Designing a minibinder against an ESAT-6-like protein

A tryptophan, with its broad indole ring and hydrogen-bonding NH, sits partway along a helix at the site examined here. The target was an ESAT-6-like protein from Actinomycetes, possibly a single domain of it, and the binder was a 63-residue minibinder built on two helices.

Target sequence: MSMIKVTSTELDAVSTQLTATSGDISTQLSSARGHVDGLVNEGWAGAASLSFKELYEEWNRSADQLKVALDGIAAQLKAAAKAYQDTEDSLASQLRG

Starting binder sequence: MSRKTIKKALRFLIPILIAQTRYLSDVVDAVSPDDDGLSDEVKDAKKKMRKGLRRLEDIADKA

This is the structural model for those sequences.
Amino acid sequence: MSMIKVTSTELDAVSTQLTATSGDISTQLSSARGHVDGLVNEGWAGAASLSFKELYEEWNRSADQLKVALDGIAAQLKAAAKAYQDTEDSLASQLRG
Amino acid sequence: MSRKTIKKALRFLIPILIAQTRYLSDVVDAVSPDDDGLSDEVKDAKKKMRKGLRRLEDIADKA
Repeated sequence: MSMIKVTSTELDAVSTQLTATSGDISTQLSSARGHVDGLVNEGWAGAASLSFKELYEEWNRSADQLKVALDGIAAQLKAAAKAYQDTEDSLASQLRG
Repeated sequence: MSRKTIKKALRFLIPILIAQTRYLSDVVDAVSPDDDGLSDEVKDAKKKMRKGLRRLEDIADKA
């Protein structure tokens, strides 16, 4: 196994793990929103409830930004793995013959 | 919803948000162990999450 092939496999594996982690994060964010919506929409009213909802929305937006960054890193690693594999295949093809 | 019920719900919710904040922070640190290697947007998001959680805890304590 060439060093380029091993590196491509490693990048792909990390990308797959980050994608799975991002999915877990999405599930957790959805669960937290369900709890918050239940609290602030079903019976907690007043200035404190509005402040909590506003701060929760800021927290949630920030958490989503981190998730988007993780998704971006995963996509970048997947593309790098593919580019390394394509370069390896192209060089192998050029040397054939 | 009574004040007692609201306080109980917040005591359930806040630990969930703490765990999620730790999980996200741990994942981000794992892919970039040096904060200087992260984009300014990601660093800002990490800071805002931690600050927002502290403020949510303050509201829950006063409920």

Every structure and binding outcome below came from computation, and none from experiment. A script chose the swaps, and each mutant was made from and compared with the best design so far, called the reference. The first reference was the starting binder, which the model could not place reliably on the target.

Mutant 1. Following the introduction of phenylalanine in place of binder Leu24 and glutamine in place of Leu56, the complex showed impaired predicted binding. One swap put a rigid ring on the first helix, and the other made a hydrophobic position on the second helix polar. Neither design had a trustworthy placement, so contacts could not explain the decline. Both swaps were dropped.

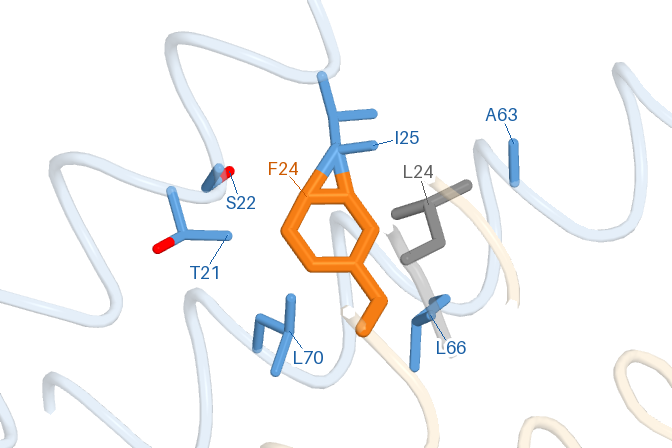
Phenylalanine in place of binder Leu24, with the old side chain gray, the new one orange and target residues, including Ile25, Ala63 and Leu66, blue. Dashes in these pictures mark polar contacts in a single prediction; only those that persist from model to model count as bonds in the text.

Mutant 2. Our model estimated that arginine in place of binder Leu24 diminished binding. The placement was again uncertain. A charged side chain may have been a poor substitute for a hydrophobic one here, but no dependable contacts supported that reading. The starting binder remained the reference.

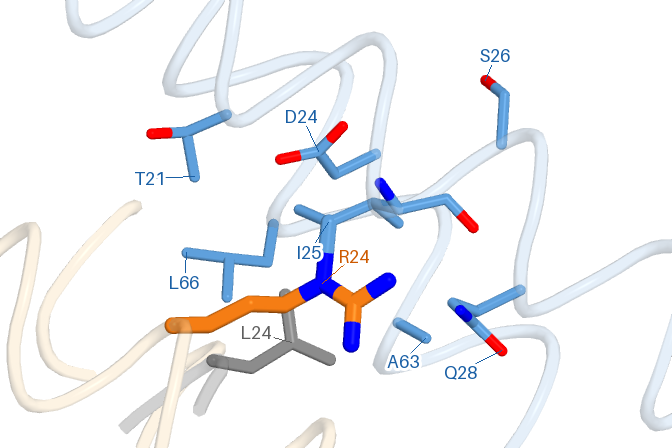
Arginine in place of binder Leu24, shown with target Asp24, Ile25, Gln28 and Leu66.

Mutant 3. With isoleucine in place of binder Leu13 and leucine in place of Val27, predicted affinity increased greatly. A well-defined complex appeared, in which Ile13 lay against target His35, Val36 and Leu39, and Leu27 against target Thr21 and Leu70. These aliphatic side chains plausibly anchored the first helix at well-separated, largely nonpolar patches, although neither swap could be credited alone. This mutant became the reference.

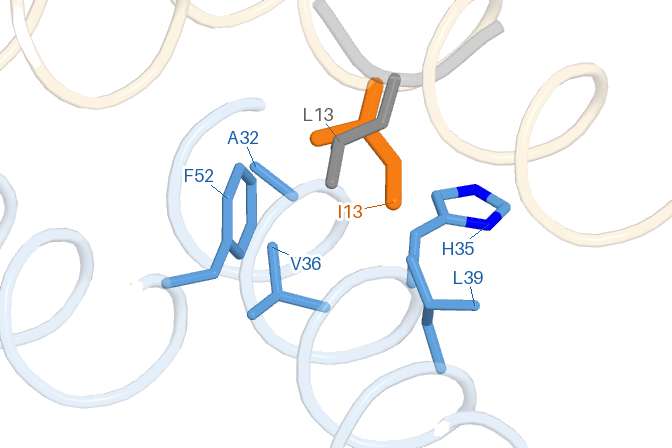
Isoleucine in place of binder Leu13, shown with target His35, Val36 and Leu39.

Mutant 4. As a result of putting tyrosine in place of binder Leu27, predicted affinity was reduced. Tyrosine kept leucine's contacts with target Thr21 and Leu70, reached Leu18 and formed a hydrogen bond to that same threonine. The added contacts did not account for the loss, though a flat, polar-tipped ring may have fitted less comfortably than leucine. Leu27 stayed.

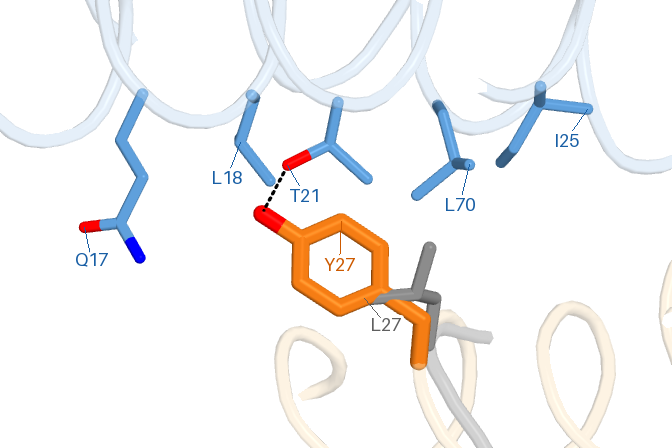
Tyrosine in place of binder Leu27, shown with target Leu18, Thr21 and Leu70.

Mutant 5. Modelled binding by the mutant with asparagine in place of binder Met49 trailed that of the reference by a wide margin. Methionine had reached from the second helix to target Trp59, Ser62, Ala63 and Leu66, and without it the complex was no longer well defined. A short, polar amide probably could not cover this mostly hydrophobic surface. Met49 was retained.

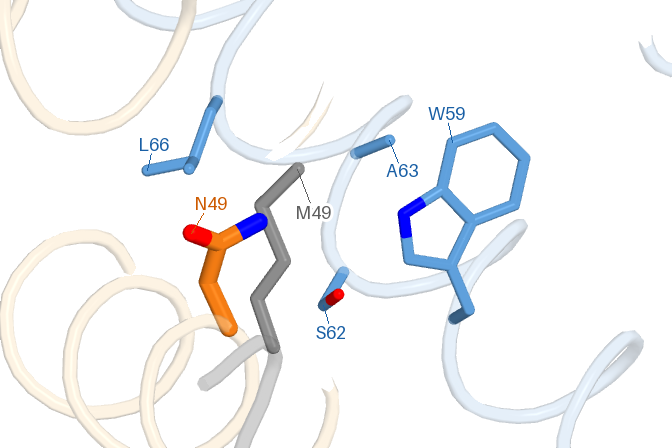
Asparagine in place of binder Met49, shown with target Trp59, Ser62, Ala63 and Leu66.

Mutant 6. For the mutant with tryptophan in place of binder Ile6 and phenylalanine in place of Thr21, predicted affinity was far lower than the reference's. Ile6 had rested on target Leu39 and Trp44, while binder Thr21 had hydrogen-bonded to target Trp59. The mutant had no reliable placement. Crowding by the new rings or removal of the threonine hydroxyl could have been responsible, and both swaps were discarded.

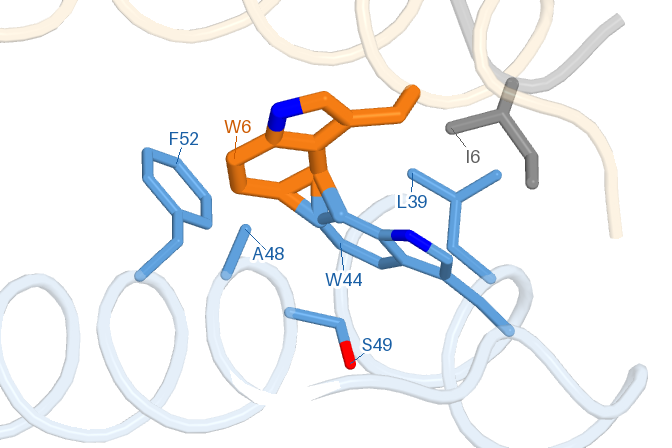
Tryptophan in place of binder Ile6, shown with target Leu39, Trp44 and Phe52.

Mutant 7. Following the introduction of arginine in place of binder Met1, the complex showed severely impaired predicted binding. The terminal methionine had lain against target Leu39 and the loop residue Gly43, whereas the arginine mutant could not be positioned with confidence. This nonpolar contact may have tolerated charge poorly, though the effect was surprisingly large for a chain end. Met1 stayed.

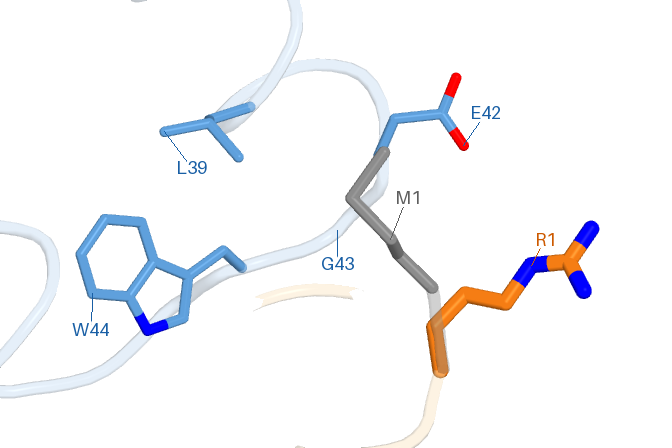
Arginine in place of binder Met1, shown with target Leu39, Glu42, Gly43 and Trp44.

Mutant 8. Our model estimated that valine in place of binder Leu24 sharply diminished binding. Leucine had bridged target Ile25, Ala63 and Leu66, and with valine the placement became uncertain. Valine is shorter and less favorable in a helix. Together with the earlier arginine and phenylalanine mutants, this suggested a need for leucine's size and shape as well as its hydrophobicity. The reference was unchanged.

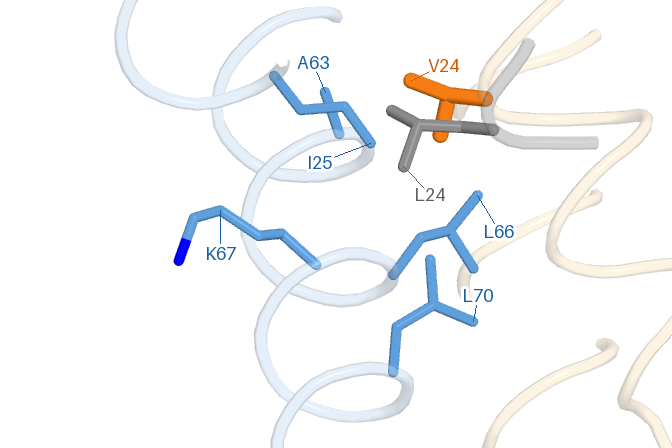
Valine in place of binder Leu24, overlaid on the earlier design's pose and shown with target Ile25, Ala63 and Leu66.

Mutant 9. With phenylalanine in place of binder Leu10 and valine in place of Arg55, predicted affinity decreased steeply. Leu10 had nestled among target Leu39, Trp44 and Phe52, and Arg55 had leaned on target Leu55. No dependable complex remained. The ring may have crowded its aromatic neighbors, or valine may have lacked arginine's reach. Neither swap was kept.

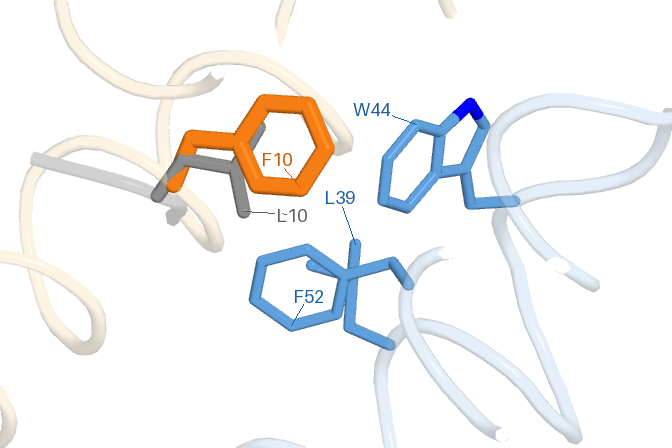
Phenylalanine in place of binder Leu10, overlaid on the earlier design's pose and shown with target Leu39, Trp44 and Phe52.

Mutant 10. As a result of putting methionine in place of binder Leu56, predicted affinity was gained. Both side chains touched target Phe52, Leu55, Tyr56 and Trp59, so no new partner explained the improvement. Methionine's flexible chain and polarizable sulfur may have suited this aromatic pocket better than branched leucine, while keeping the nonpolar character that glutamine lacked in mutant 1. This design became the reference.

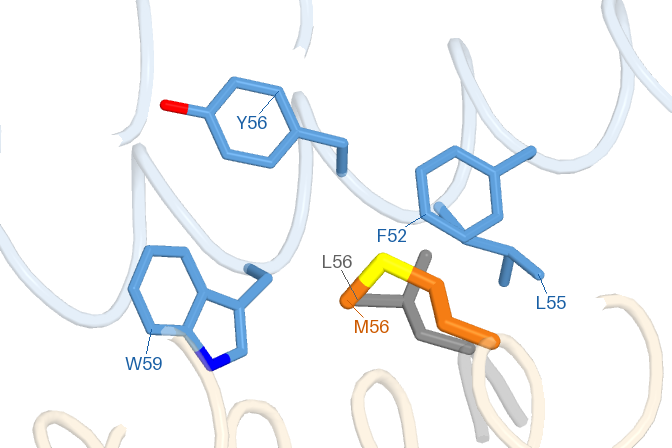
Methionine in place of binder Leu56, shown with target Phe52, Leu55, Tyr56 and Trp59.

Mutant 11. Modelled binding by the mutant with isoleucine in place of binder Val42 and leucine in place of Lys48 resembled that of the reference. Isoleucine kept valine's contact with target Leu66 and extended to Ala69. Leucine, like the lysine before it, only grazed target Glu58 and Ser62. Extra hydrophobic surface at these apparently peripheral positions brought no net benefit, and the swaps were not carried forward.

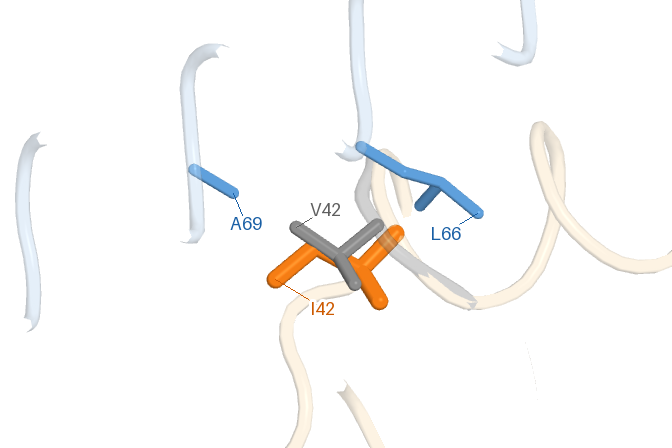
Isoleucine in place of binder Val42, shown with target Leu66 and Ala69.

Mutant 12. For the mutant with tryptophan in place of binder Phe12 and tyrosine in place of Leu27, predicted affinity was lower than the reference's. Either ring at position 12 lay against target His35. Tyrosine kept the contacts that leucine now made with target Leu18, Thr21 and Leu70, and again hydrogen-bonded to the threonine. Binder Gln20 also gained a hydrogen bond to the backbone of target Gln28. Tyrosine was the likelier cause, given mutant 4, but tryptophan was not tested alone. Both were dropped.

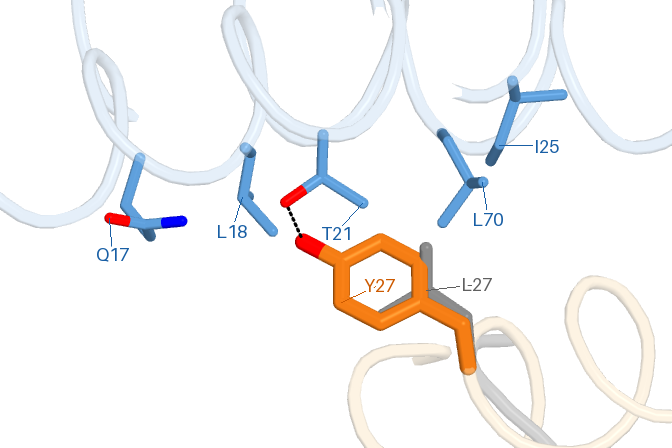
Tyrosine in place of binder Leu27, shown with target Gln17, Leu18, Thr21 and Leu70.

Mutant 13. Following the introduction of tyrosine in place of binder Leu10, the complex showed greatly impaired predicted binding. Tyrosine still met target Trp44 and Phe52 but lost Leu39. Binder Met1 also left target Leu39 and Gly43 for Glu42, and binder Ile59 lost target Trp44. An aromatic ring seemed too bulky here and may have disturbed the surrounding cluster, a reading consistent with mutant 9. Leu10 stayed.

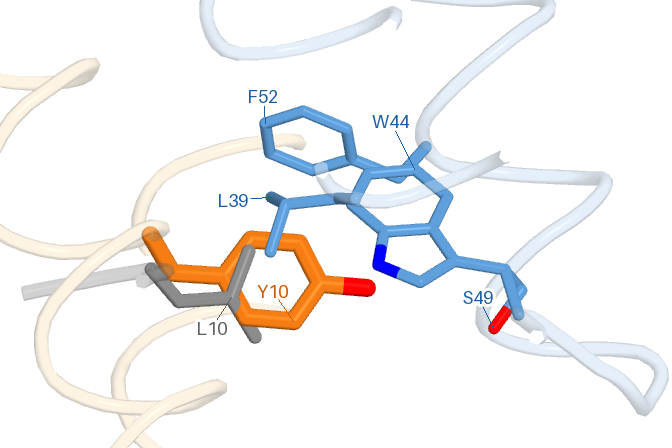
Tyrosine in place of binder Leu10, shown with target Leu39, Trp44 and Phe52.

Mutant 14. Our model estimated that alanine in place of binder Ile6, together with asparagine in place of Val42, diminished binding. The positions still touched target Trp44 and Leu66, respectively, and the backbone of binder Glu41 gained a hydrogen bond to target Gln65. Both swaps reduced hydrophobic surface, which may have outweighed that bond, but their effects could not be separated. The reference stood.

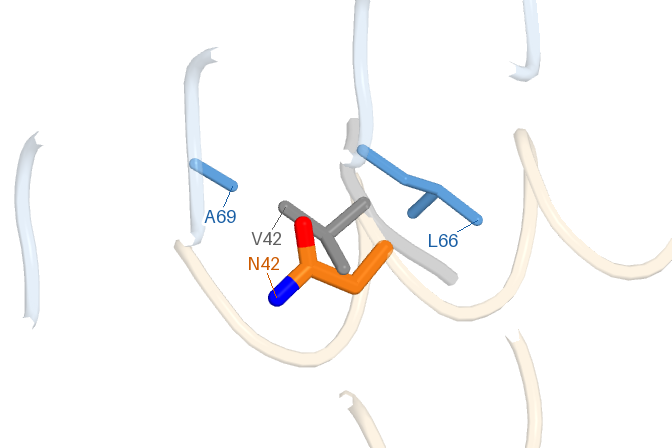
Asparagine in place of binder Val42, shown with target Leu66 and Ala69.

Mutant 15. With leucine in place of binder Ile14 and histidine in place of Arg55, predicted affinity decreased markedly. Position 14 still met target Phe52 and position 55 still met target Leu55, so the contacts left this large loss unexplained. Mutant 9 had also replaced Arg55 and fared badly, but in both cases another swap could have been responsible. Ile14 and Arg55 were retained.

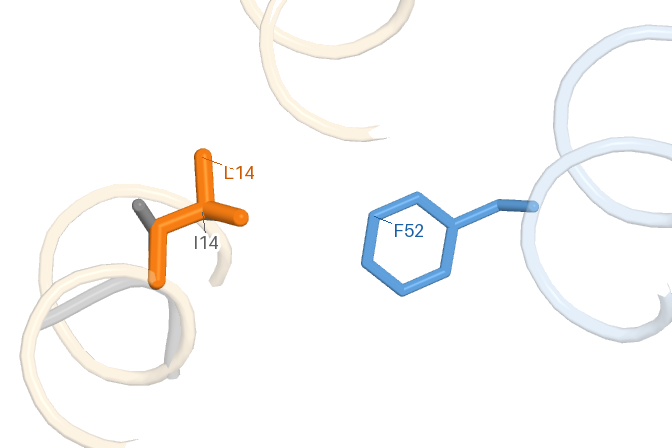
Leucine in place of binder Ile14, shown with target Phe52.

Mutant 16. As a result of putting arginine in place of binder Tyr23 and asparagine in place of Gly52, predicted affinity rose. Tyrosine had touched target Thr21 and Ile25; arginine kept Ile25 and formed a salt bridge with target Asp24. Glycine had scarcely reached target Leu55, whereas asparagine rested on it and on Trp59. Elsewhere, binder Gln20 gained target Leu29 and binder Val31 lost target Leu18. Charge pairing, filling the space left by glycine, or both could have helped. This mutant became the reference.

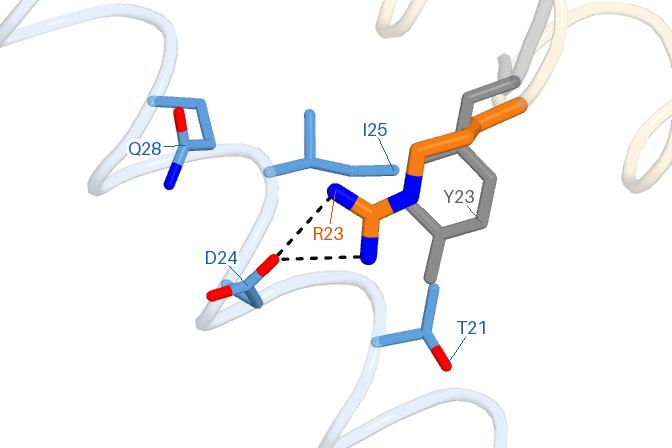
Arginine in place of binder Tyr23, shown with target Thr21, Asp24, Ile25 and Gln28.

Mutant 17. Modelled binding by the mutant with methionine in place of binder Phe12 was about level with that of the reference. Methionine touched target His35 just as phenylalanine had, suggesting that this contact did not require an aromatic ring. Phe12 was kept.

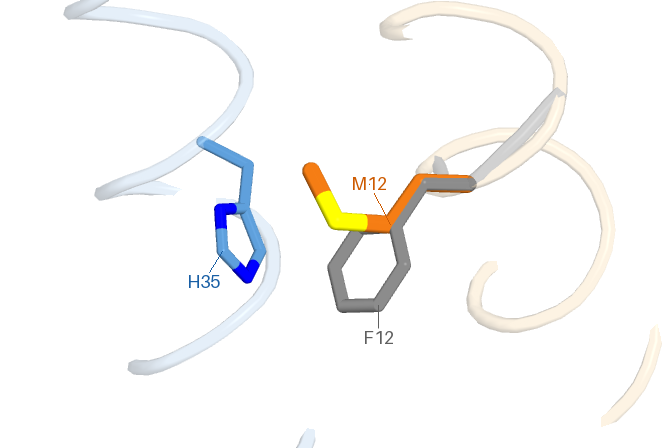
Methionine in place of binder Phe12, shown with target His35.

The best design overall was mutant 16, which carried Ile13, Arg23, Leu27, Asn52 and Met56. It had a confidently modelled interface and was predicted to bind far better than the starting binder.

Final binder sequence: MSRKTIKKALRFIIPILIAQTRRLSDLVDAVSPDDDGLSDEVKDAKKKMRKNLRRMEDIADKA

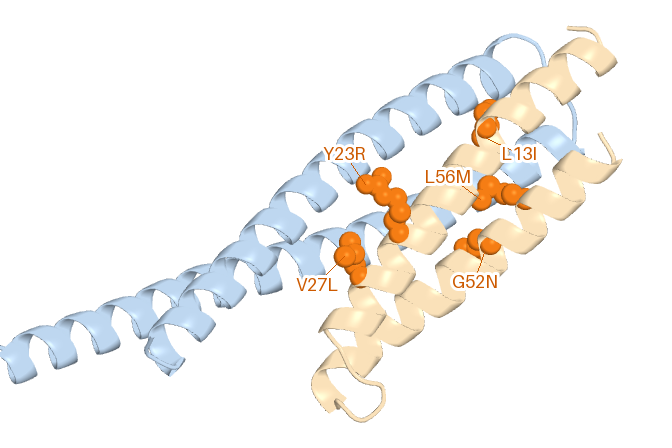
The final complex, with the target pale blue, the binder pale orange and side chains that differ from the start as orange spheres.

The predictions favored a binder that covered the target's long hydrophobic face with closely fitted, non-aromatic side chains. Near the target's loop, binder Met1, Ile6, Leu10 and Ile13 gathered around target Leu39, while Ile14 and Ile59 met target Phe52. In the middle, methionines at binder positions 49 and 56 flanked target Trp59. At the far end, binder Leu24 lay against target Ile25 and Leu66, and Leu27 against Leu18 and Leu70. Single swaps gave the firmest support for methionine at positions 1, 49 and 56 and leucine at 10, 24 and 27.

The favored polar residues were binder Thr21, hydrogen-bonded to target Trp59, Arg23, paired with target Asp24, and Asn52 and Arg55, beside target Leu55. None was tested in isolation. Position 12 accepted either phenylalanine or methionine.

The predictions argued against tyrosine at binder positions 10 and 27, arginine at 1 and 24, valine at 24 and asparagine at 49. Added hydrogen bonds did not reliably improve predicted binding, and the models appeared to reward the fit of a side chain more than its bulk or its range of partners.